Client: The target is kinesin light chain from leotiomyceta.

Target sequence: MANLASTYWNQGRWKEAEDLGVLVMETRKRVLGHEHPDTLLSMANLAVTLKQLGRSYEAVRLLEECVTLRGQVLGIEHPDTTSCSTALLEWQVET

Starting minibinder: SPPPLTPAQKVEEKAILSAGEKMVVNIIKSDFESAGIDDEAHKASVLKDIEDIPAARKQAVDDNN

This is the structural model for those sequences.
Amino acid sequence: MANLASTYWNQGRWKEAEDLGVLVMETRKRVLGHEHPDTLLSMANLAVTLKQLGRSYEAVRLLEECVTLRGQVLGIEHPDTTSCSTALLEWQVET
Amino acid sequence: SPPPLTPAQKVEEKAILSAGEKMVVNIIKSDFESAGIDDEAHKASVLKDIEDIPAARKQAVDDNN
């Protein structure tokens, strides 16, 4: 997912990145489960894509879900959780 | 809106979409392996769904949408 989104991001193709990001995230939910670290990575990457598209409210909502699930699975102080929550706080201040 | 795509641009656009599809397929195949998913019919069904969505987008490129 990150490498795919990076390909489209490098070309400025944010809508295509969103479409494939949704596809990867939804497929991973079915295959790996909603709380699997790779599913949560896909959620965070999709949130970034939505932010770039100017859909900040949706991006914040998706990132909030990711932070919640990472906190439950990895713990509140885990680096992946804190990096996600730091980005969330930054986005909330901007909106 | 952007100008209509030329025939050469349509070919390039579809190639870009196909590359994106292949990357998604490779990601999910790796996920099957890491999750220990061995049911070939289930795996084929998941991969089929992934391939059908980009095919519709390639058709939209041909329709100059």
């Amino acid at each position: 997912m990150a490498n795919l989104a990076s390909t489209y991001w490098n070309q400025g193709r944010w809508k295509e990145a969103e479409d494939l990001g949704v596809l990867v995230m939804e497929t991973r939910k079915r295959v790996l489960g909603h709380e699997h670290p790779d599913t949560l990575l896909s959620m965070a990457n999709l949130a970034v894509t939505l932010k770039q598209l100017g859909r900040s409210y949706e991006a914040v909502r998706l990132l909030e879900e990711c932070v919640t699930l990472r906190g439950q699975v990895l713990g509140i102080e885990h680096p992946d959780t804190t990096s996600c929550s730091t980005a969330l706080l930054e986005w909330q201040v901007e909106t | 809106s952007p100008p209509p795509l030329t025939p050469a641009q349509k070919v390039e656009e579809k190639a870009i979409l196909s590359a994106g599809e292949k990357m998604v397929v490779n990601i999910i195949k790796s996920d099957f392996e890491s999750a220990g998913i061995d049911d070939e019919a289930h795996k084929a069904s998941v991969l089929k769904d992934i391939e059908d969505i980009p095919a519709a987008r390639k058709q939209a490129v041909d329709d100059n949408n």

Consultant: All structures and binding effects here are computed, not measured.

Client: How does E21K+M23I+K29L compare with the starting design in predicted affinity?

Consultant: It falls short. The binder's Met23 lies against target Asn3 and Leu4, while its Glu21 and Lys29 make no lasting contact. Branched isoleucine may lack methionine's reach, but the variant has no reliable pose to confirm that.

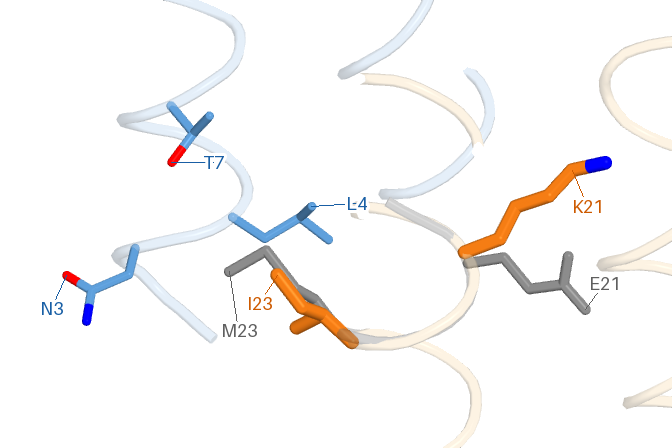
M23I and E21K near target Asn3, Leu4 and Thr7, with old side chains gray, new ones orange and target residues blue. Only one of the repeated predictions is pictured each time, with dashes for its possible hydrogen bonds; the text follows the consensus of the predictions, so the two can differ.

Client: In the model, does D31E+D49L+I50L tighten or loosen the complex?

Consultant: It loosens it greatly, leaving no dependable pose. In the parent, meaning the best design so far, Asp31 forms a salt bridge with target Arg28, close to target Asp38. Longer glutamate may misplace that charge, though both leucines could also contribute.

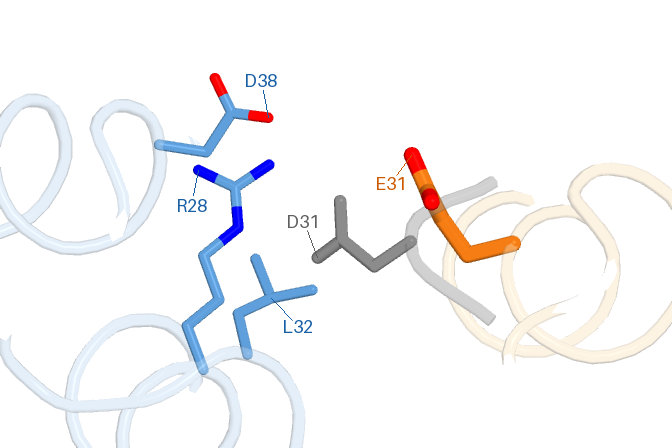
D31E overlaid on the parent's pose, with target Arg28, Leu32 and Asp38.

Client: Is predicted binding worse or better with E13A+I28R?

Consultant: Much worse. Alanine cannot keep binder Glu13's salt bridge to target Arg13, and arginine brings a charge where binder Ile28 rests on target Thr27. Either could explain why no clear pose emerges.

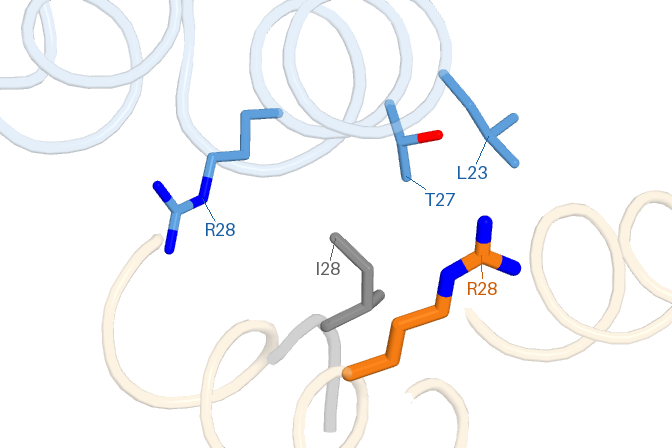
I28R overlaid on the parent's pose, with target Leu23, Thr27 and Arg28.

Client: How does D31E+R57Y compare with the parent?

Consultant: Its predicted affinity falls far short, and its placement is uncertain. Binder Arg57 pairs with target Glu16 and Asp19, salt bridges that neutral tyrosine cannot make. I cannot separate that loss from D31E.

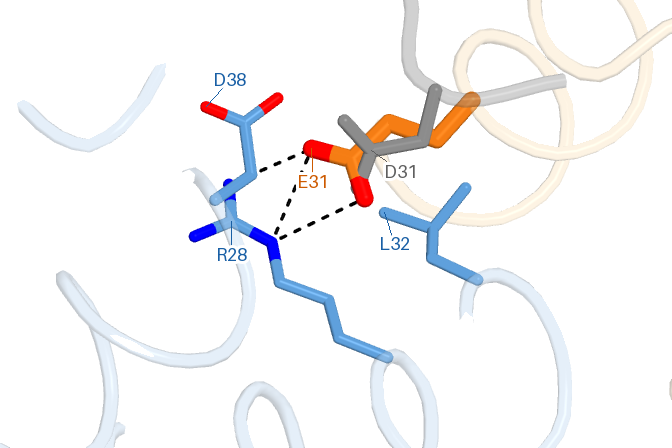
D31E with target Arg28, Leu32 and Asp38.

Client: Does L17F+I28V tighten or loosen the modelled complex?

Consultant: It loosens it sharply. Binder Leu17 only grazes target Tyr8 and Arg13. Phenylalanine may crowd them, while shorter valine may lose touch with target Thr27, but without a trustworthy pose both are guesses.

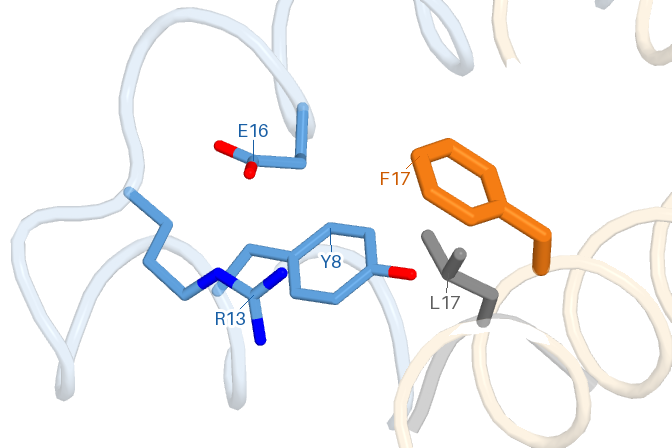
L17F with target Tyr8, Arg13 and Glu16.

Client: Is binding expected to be worse or better with I16V+V46L+I50E?

Consultant: Far worse, with no settled pose. The parent's Ile16, Val46 and Ile50 meet target Tyr8, Val31 and Leu23 respectively. This step resizes two hydrophobic contacts and puts a charge at the third, which is probably costly beside leucine.

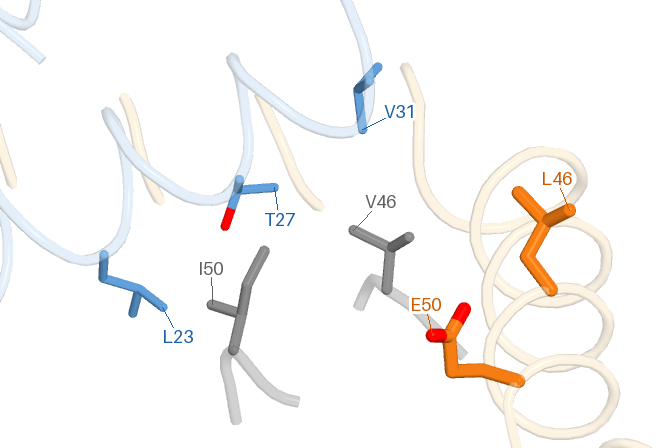
I50E and V46L overlaid on the parent's pose, with target Leu23, Thr27 and Val31.

Client: Where does I27L+I50H stand against the parent?

Consultant: Far below it in predicted affinity. Binder Ile27 touches target Met1, and leucine changes that shape, while polar histidine may suit target Leu23 poorly. The new contacts cannot be placed reliably.

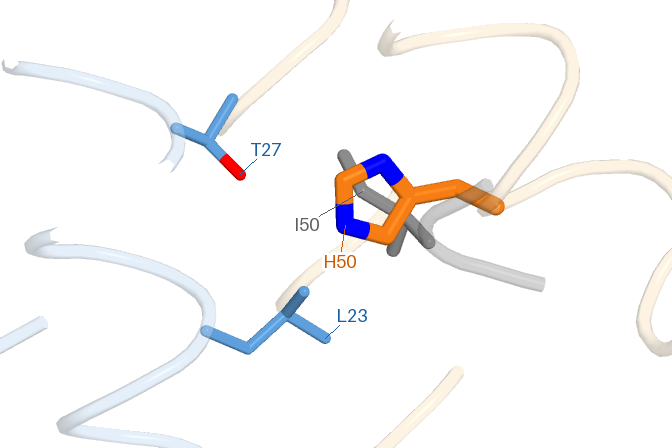
I50H overlaid on the parent's pose, with target Leu23 and Thr27.

Client: Is the computed complex tighter or looser with I27N+D31E+D49L?

Consultant: Much looser, with no credible pose. Asparagine puts a polar group by target Met1, and glutamate may again disturb the bridge to target Arg28. Leucine also removes a negative charge near target Arg30.

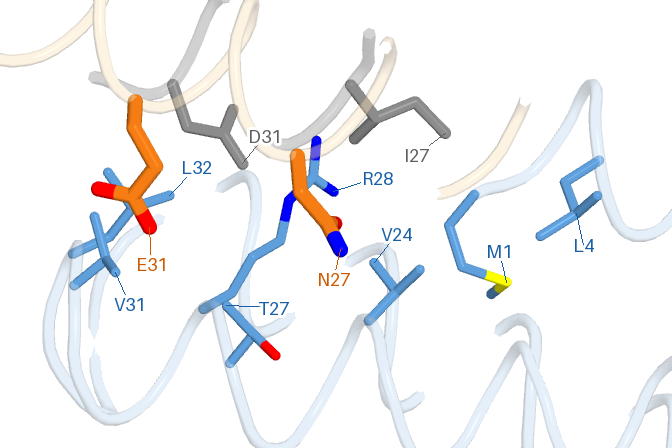
D31E and I27N overlaid on the parent's pose, with target residues including Met1, Arg28 and Leu32.

Client: Is predicted binding worse or better with E12R+K29L?

Consultant: Better, so this becomes the parent. Neither position holds a steady target contact before or after, so the effect looks indirect. Binder Leu17 gains a backbone hydrogen bond to target Tyr8, and binder Phe32 and Ala35 settle against target Thr27 and Val31 respectively. Meanwhile, binder Ile27 eases off target Met1, and binder Ile37 and Val46 leave target Val31. These trades do not clearly explain the gain.

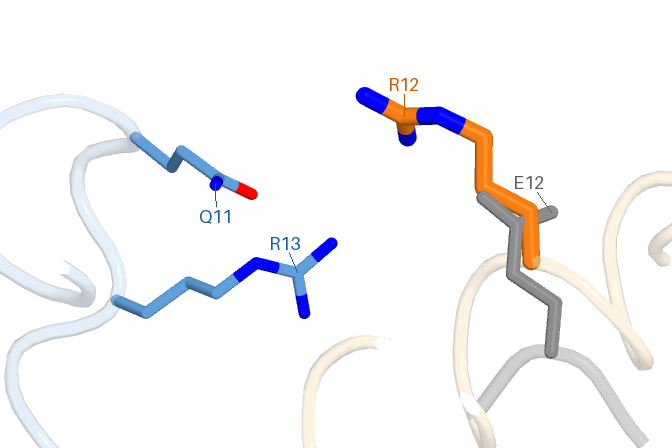
E12R with target Gln11 and Arg13.

Client: How does I27Y+D31Q compare with this new parent?

Consultant: It falls far short in the predictions and has no reliable pose. Glutamine lacks the charge that binder Asp31 offers target Arg28, and tyrosine may be too bulky nearby.

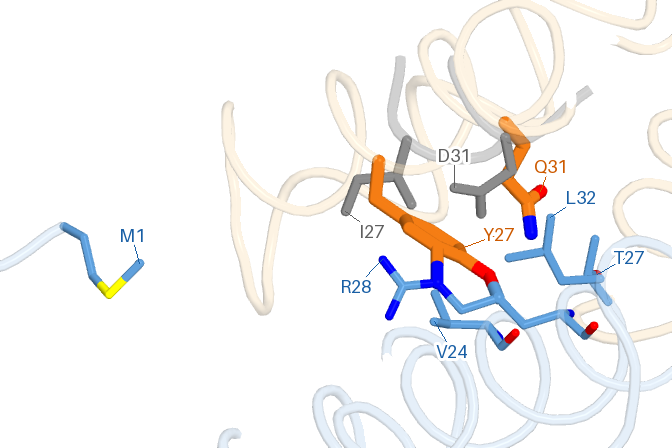
D31Q and I27Y with target residues including Met1, Arg28 and Leu32.

Client: Does E13Q+I28Y+V46N tighten or loosen the modelled complex?

Consultant: It loosens it greatly, leaving the pose unresolved. Glutamine gives up the salt bridge to target Arg13. Tyrosine may overfill binder Ile28's place on target Val24 and Thr27, and asparagine is a polar substitute for binder Val46 against target Leu23 and Thr27.

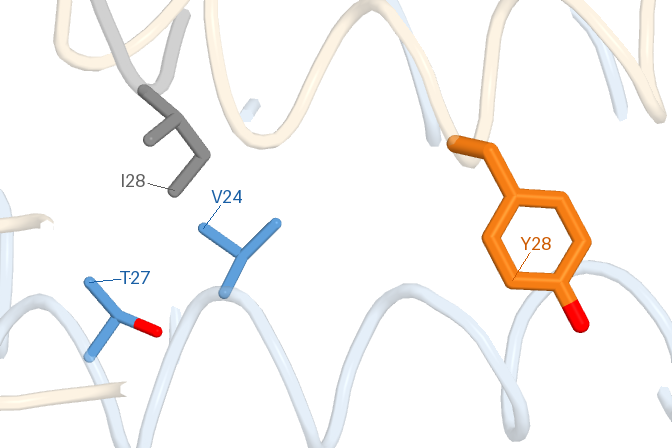
I28Y overlaid on the parent's pose, with target Val24 and Thr27.

Client: Is computed binding worse or better with F32N+S34Y+V46F?

Consultant: Much worse, with no convincing pose. Binder Phe32 covers target Thr27 and Val31, which small, polar asparagine probably cannot do. The new rings at binder positions 34 and 46 may add crowding.

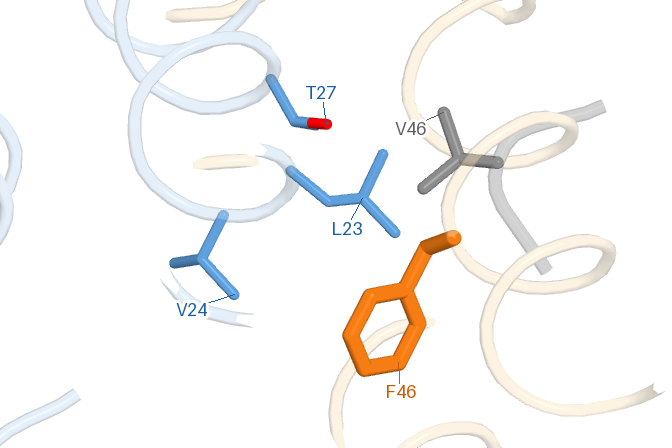
V46F overlaid on the parent's pose, with target Leu23, Val24 and Thr27.

Client: How does A41E+I53T+P54F compare in predicted affinity?

Consultant: It far outperforms the parent and takes its place. Binder Pro54 touches target Leu20, whereas Phe54 spans Leu20 and Leu23. Binder Thr53 gives up isoleucine's contacts with target Asp19 and Leu20 and only skims Leu23, while position 41 stays off the interface.

The pose shifts, returning binder Ile37 and Val46 to target Val31, at the cost of binder Leu17's hydrogen bond and some of binder Val24's packing. Covering the leucines with a ring and removing a proline from the second helix are plausible benefits, but no replacement is tested alone.

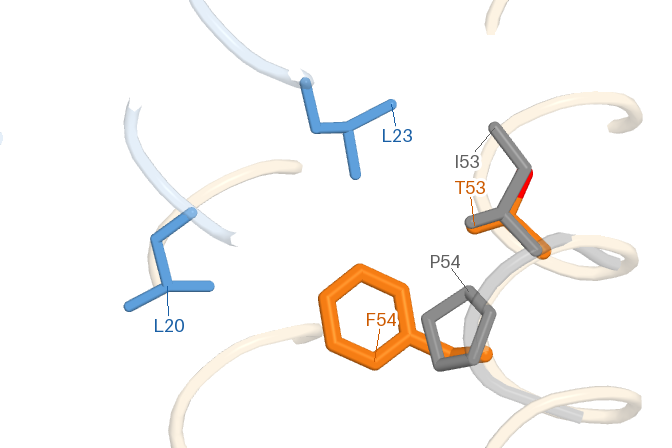
I53T and P54F with target Leu20 and Leu23, the old binder overlaid on the new pose.

Client: In the model, does G20Y+I28E+F32I tighten or loosen the complex?

Consultant: It loosens it severely, and no firm pose remains. Binder Gly20 sits near target Leu4, Tyr8 and Leu20, perhaps with no room for tyrosine. Glutamate puts a charge by target Thr27, and isoleucine replaces the ring on target Val31.

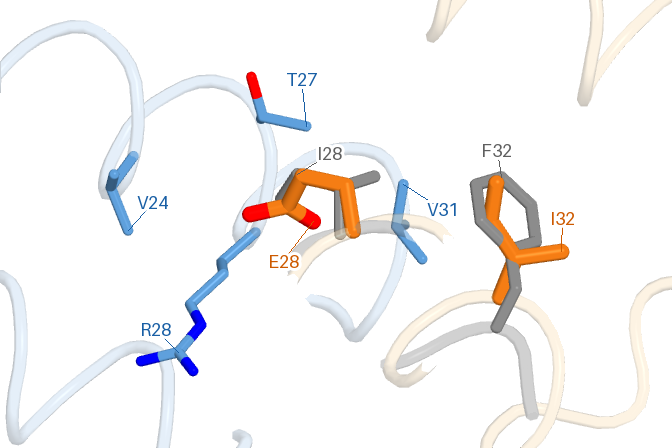
I28E and F32I with target Val24, Thr27, Arg28 and Val31.

Client: Is predicted binding worse or better with E13R+T53G+R57E?

Consultant: Worse. The binder's new Arg13 loses the salt bridge to the target's Arg13 and merely brushes target Glu16. Binder positions 53 and 57 lose their faint contacts, and glycine may also weaken the helix.

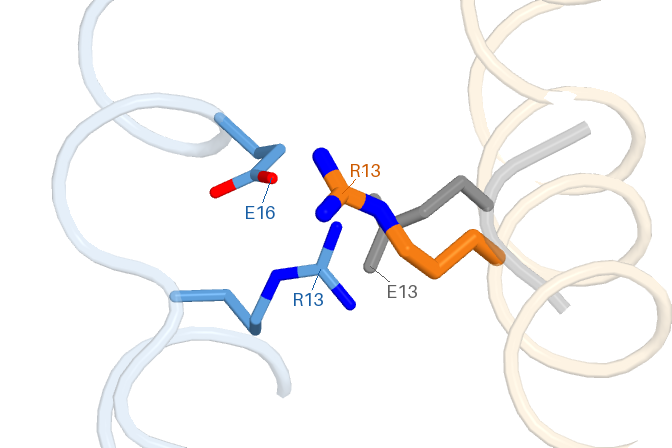
E13R with target Arg13 and Glu16.

Client: How does M23I+D31E+N64D measure up to the parent?

Consultant: It falls far short in predicted affinity, with an uncertain pose. Binder Asn64 has no stable contact, so suspicion rests on disturbing binder Met23 against target Leu4, or binder Asp31 against target Arg28 and Leu32.

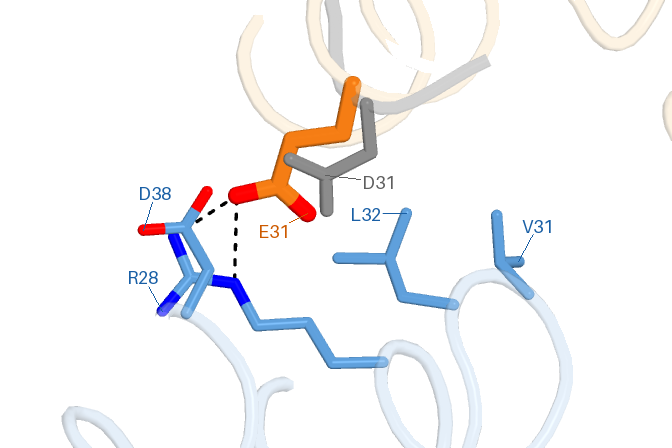
D31E with target Arg28, Val31, Leu32 and Asp38.

Client: Does R12P+I16L+R57P tighten or loosen the computed complex?

Consultant: It loosens it greatly, leaving no dependable pose. Each helix receives a proline, which tends to break helices. Leucine may also fit poorly where binder Ile16 meets target Tyr8 and Arg13.

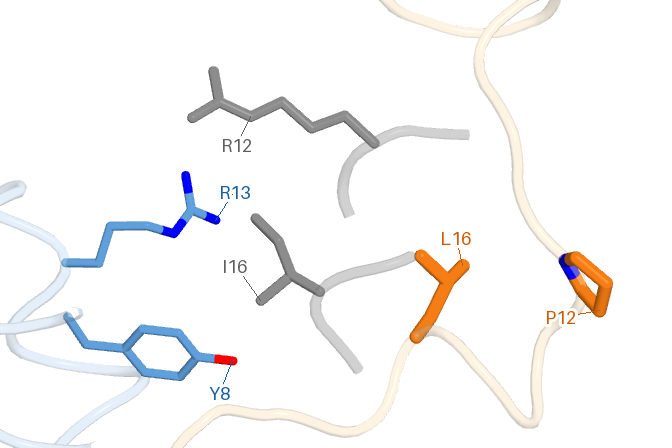
I16L and R12P overlaid on the parent's pose, with target Tyr8 and Arg13.

Client: Is binding expected to be worse or better with H42D+T53V?

Consultant: Worse. Binder Val53 sits more fully on target Leu23 than threonine does, but binder Asp42 loses histidine's light touch on target Arg30 and Val31. These small changes leave the decline largely unexplained.

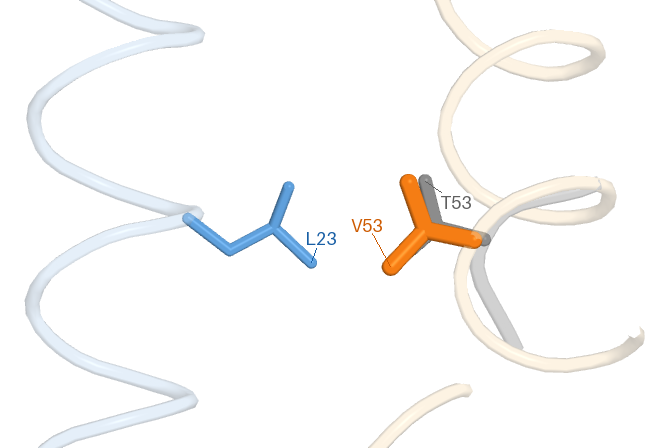
T53V with target Leu23.

Client: How does I27W+D49Q+F54I compare with the parent?

Consultant: It falls far short in predicted affinity. The pose shifts, and binder Trp27 meets target Asn3 and Leu4 instead of Met1. Binder Gln49 trades a salt bridge with target Arg30 for contact with Leu23, and binder Ile54 reaches only target Leu20. Binder Val46 also leaves target Val31, and new packing by binder Val24 and Ala35 apparently cannot compensate.

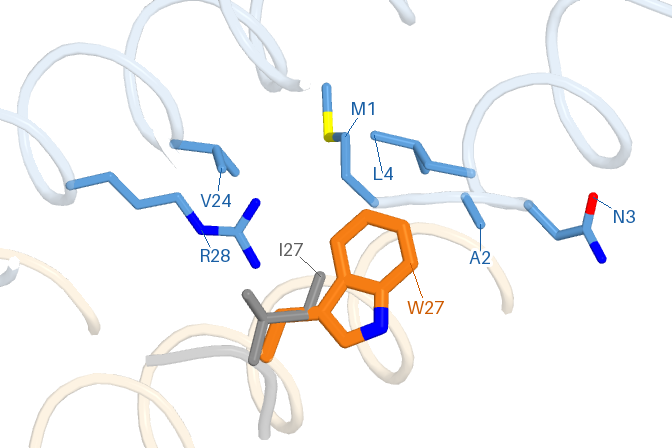
I27W with target residues including Met1, Asn3 and Leu4.

Client: Which design is best overall?

Consultant: The one carrying E12R+K29L and A41E+I53T+P54F, which has a confidently modelled interface and is predicted to bind far better than the start.

Its sequence: SPPPLTPAQKVREKAILSAGEKMVVNIILSDFESAGIDDEEHKASVLKDIEDTFAARKQAVDDNN

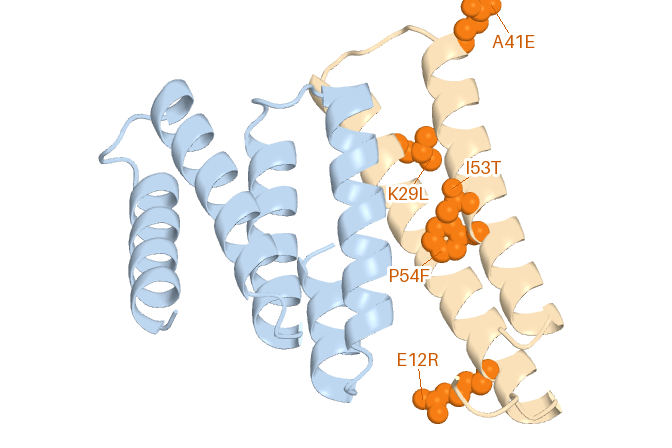
The final complex, with the target pale blue, the binder pale orange and side chains that differ from the start as orange spheres.

Client: What does this target want from a binder?

Consultant: The predictions favor closely fitted hydrophobic side chains. On the binder's first helix, Ile16 meets target Tyr8, adding a backbone hydrogen bond, and Met23, Val24, Ile27 and Ile28 meet target Leu4, Val24, Met1 and Thr27 respectively. Binder Phe32, Ile37 and Val46 gather around target Val31, and the ring of binder Phe54 covers target Leu20 and Leu23. They also favor acids facing the arginines: binder Glu13, Asp31 and Asp49 pair with target Arg13, Arg28 and Arg30.

They argue against removing those acids, lengthening Asp31, putting prolines in helices, or placing polar or oversized groups at binder positions 27, 28 and 46. Even conservative replacements along this face appear in poorly ranked variants. Since every step combines replacements, these preferences remain inferences.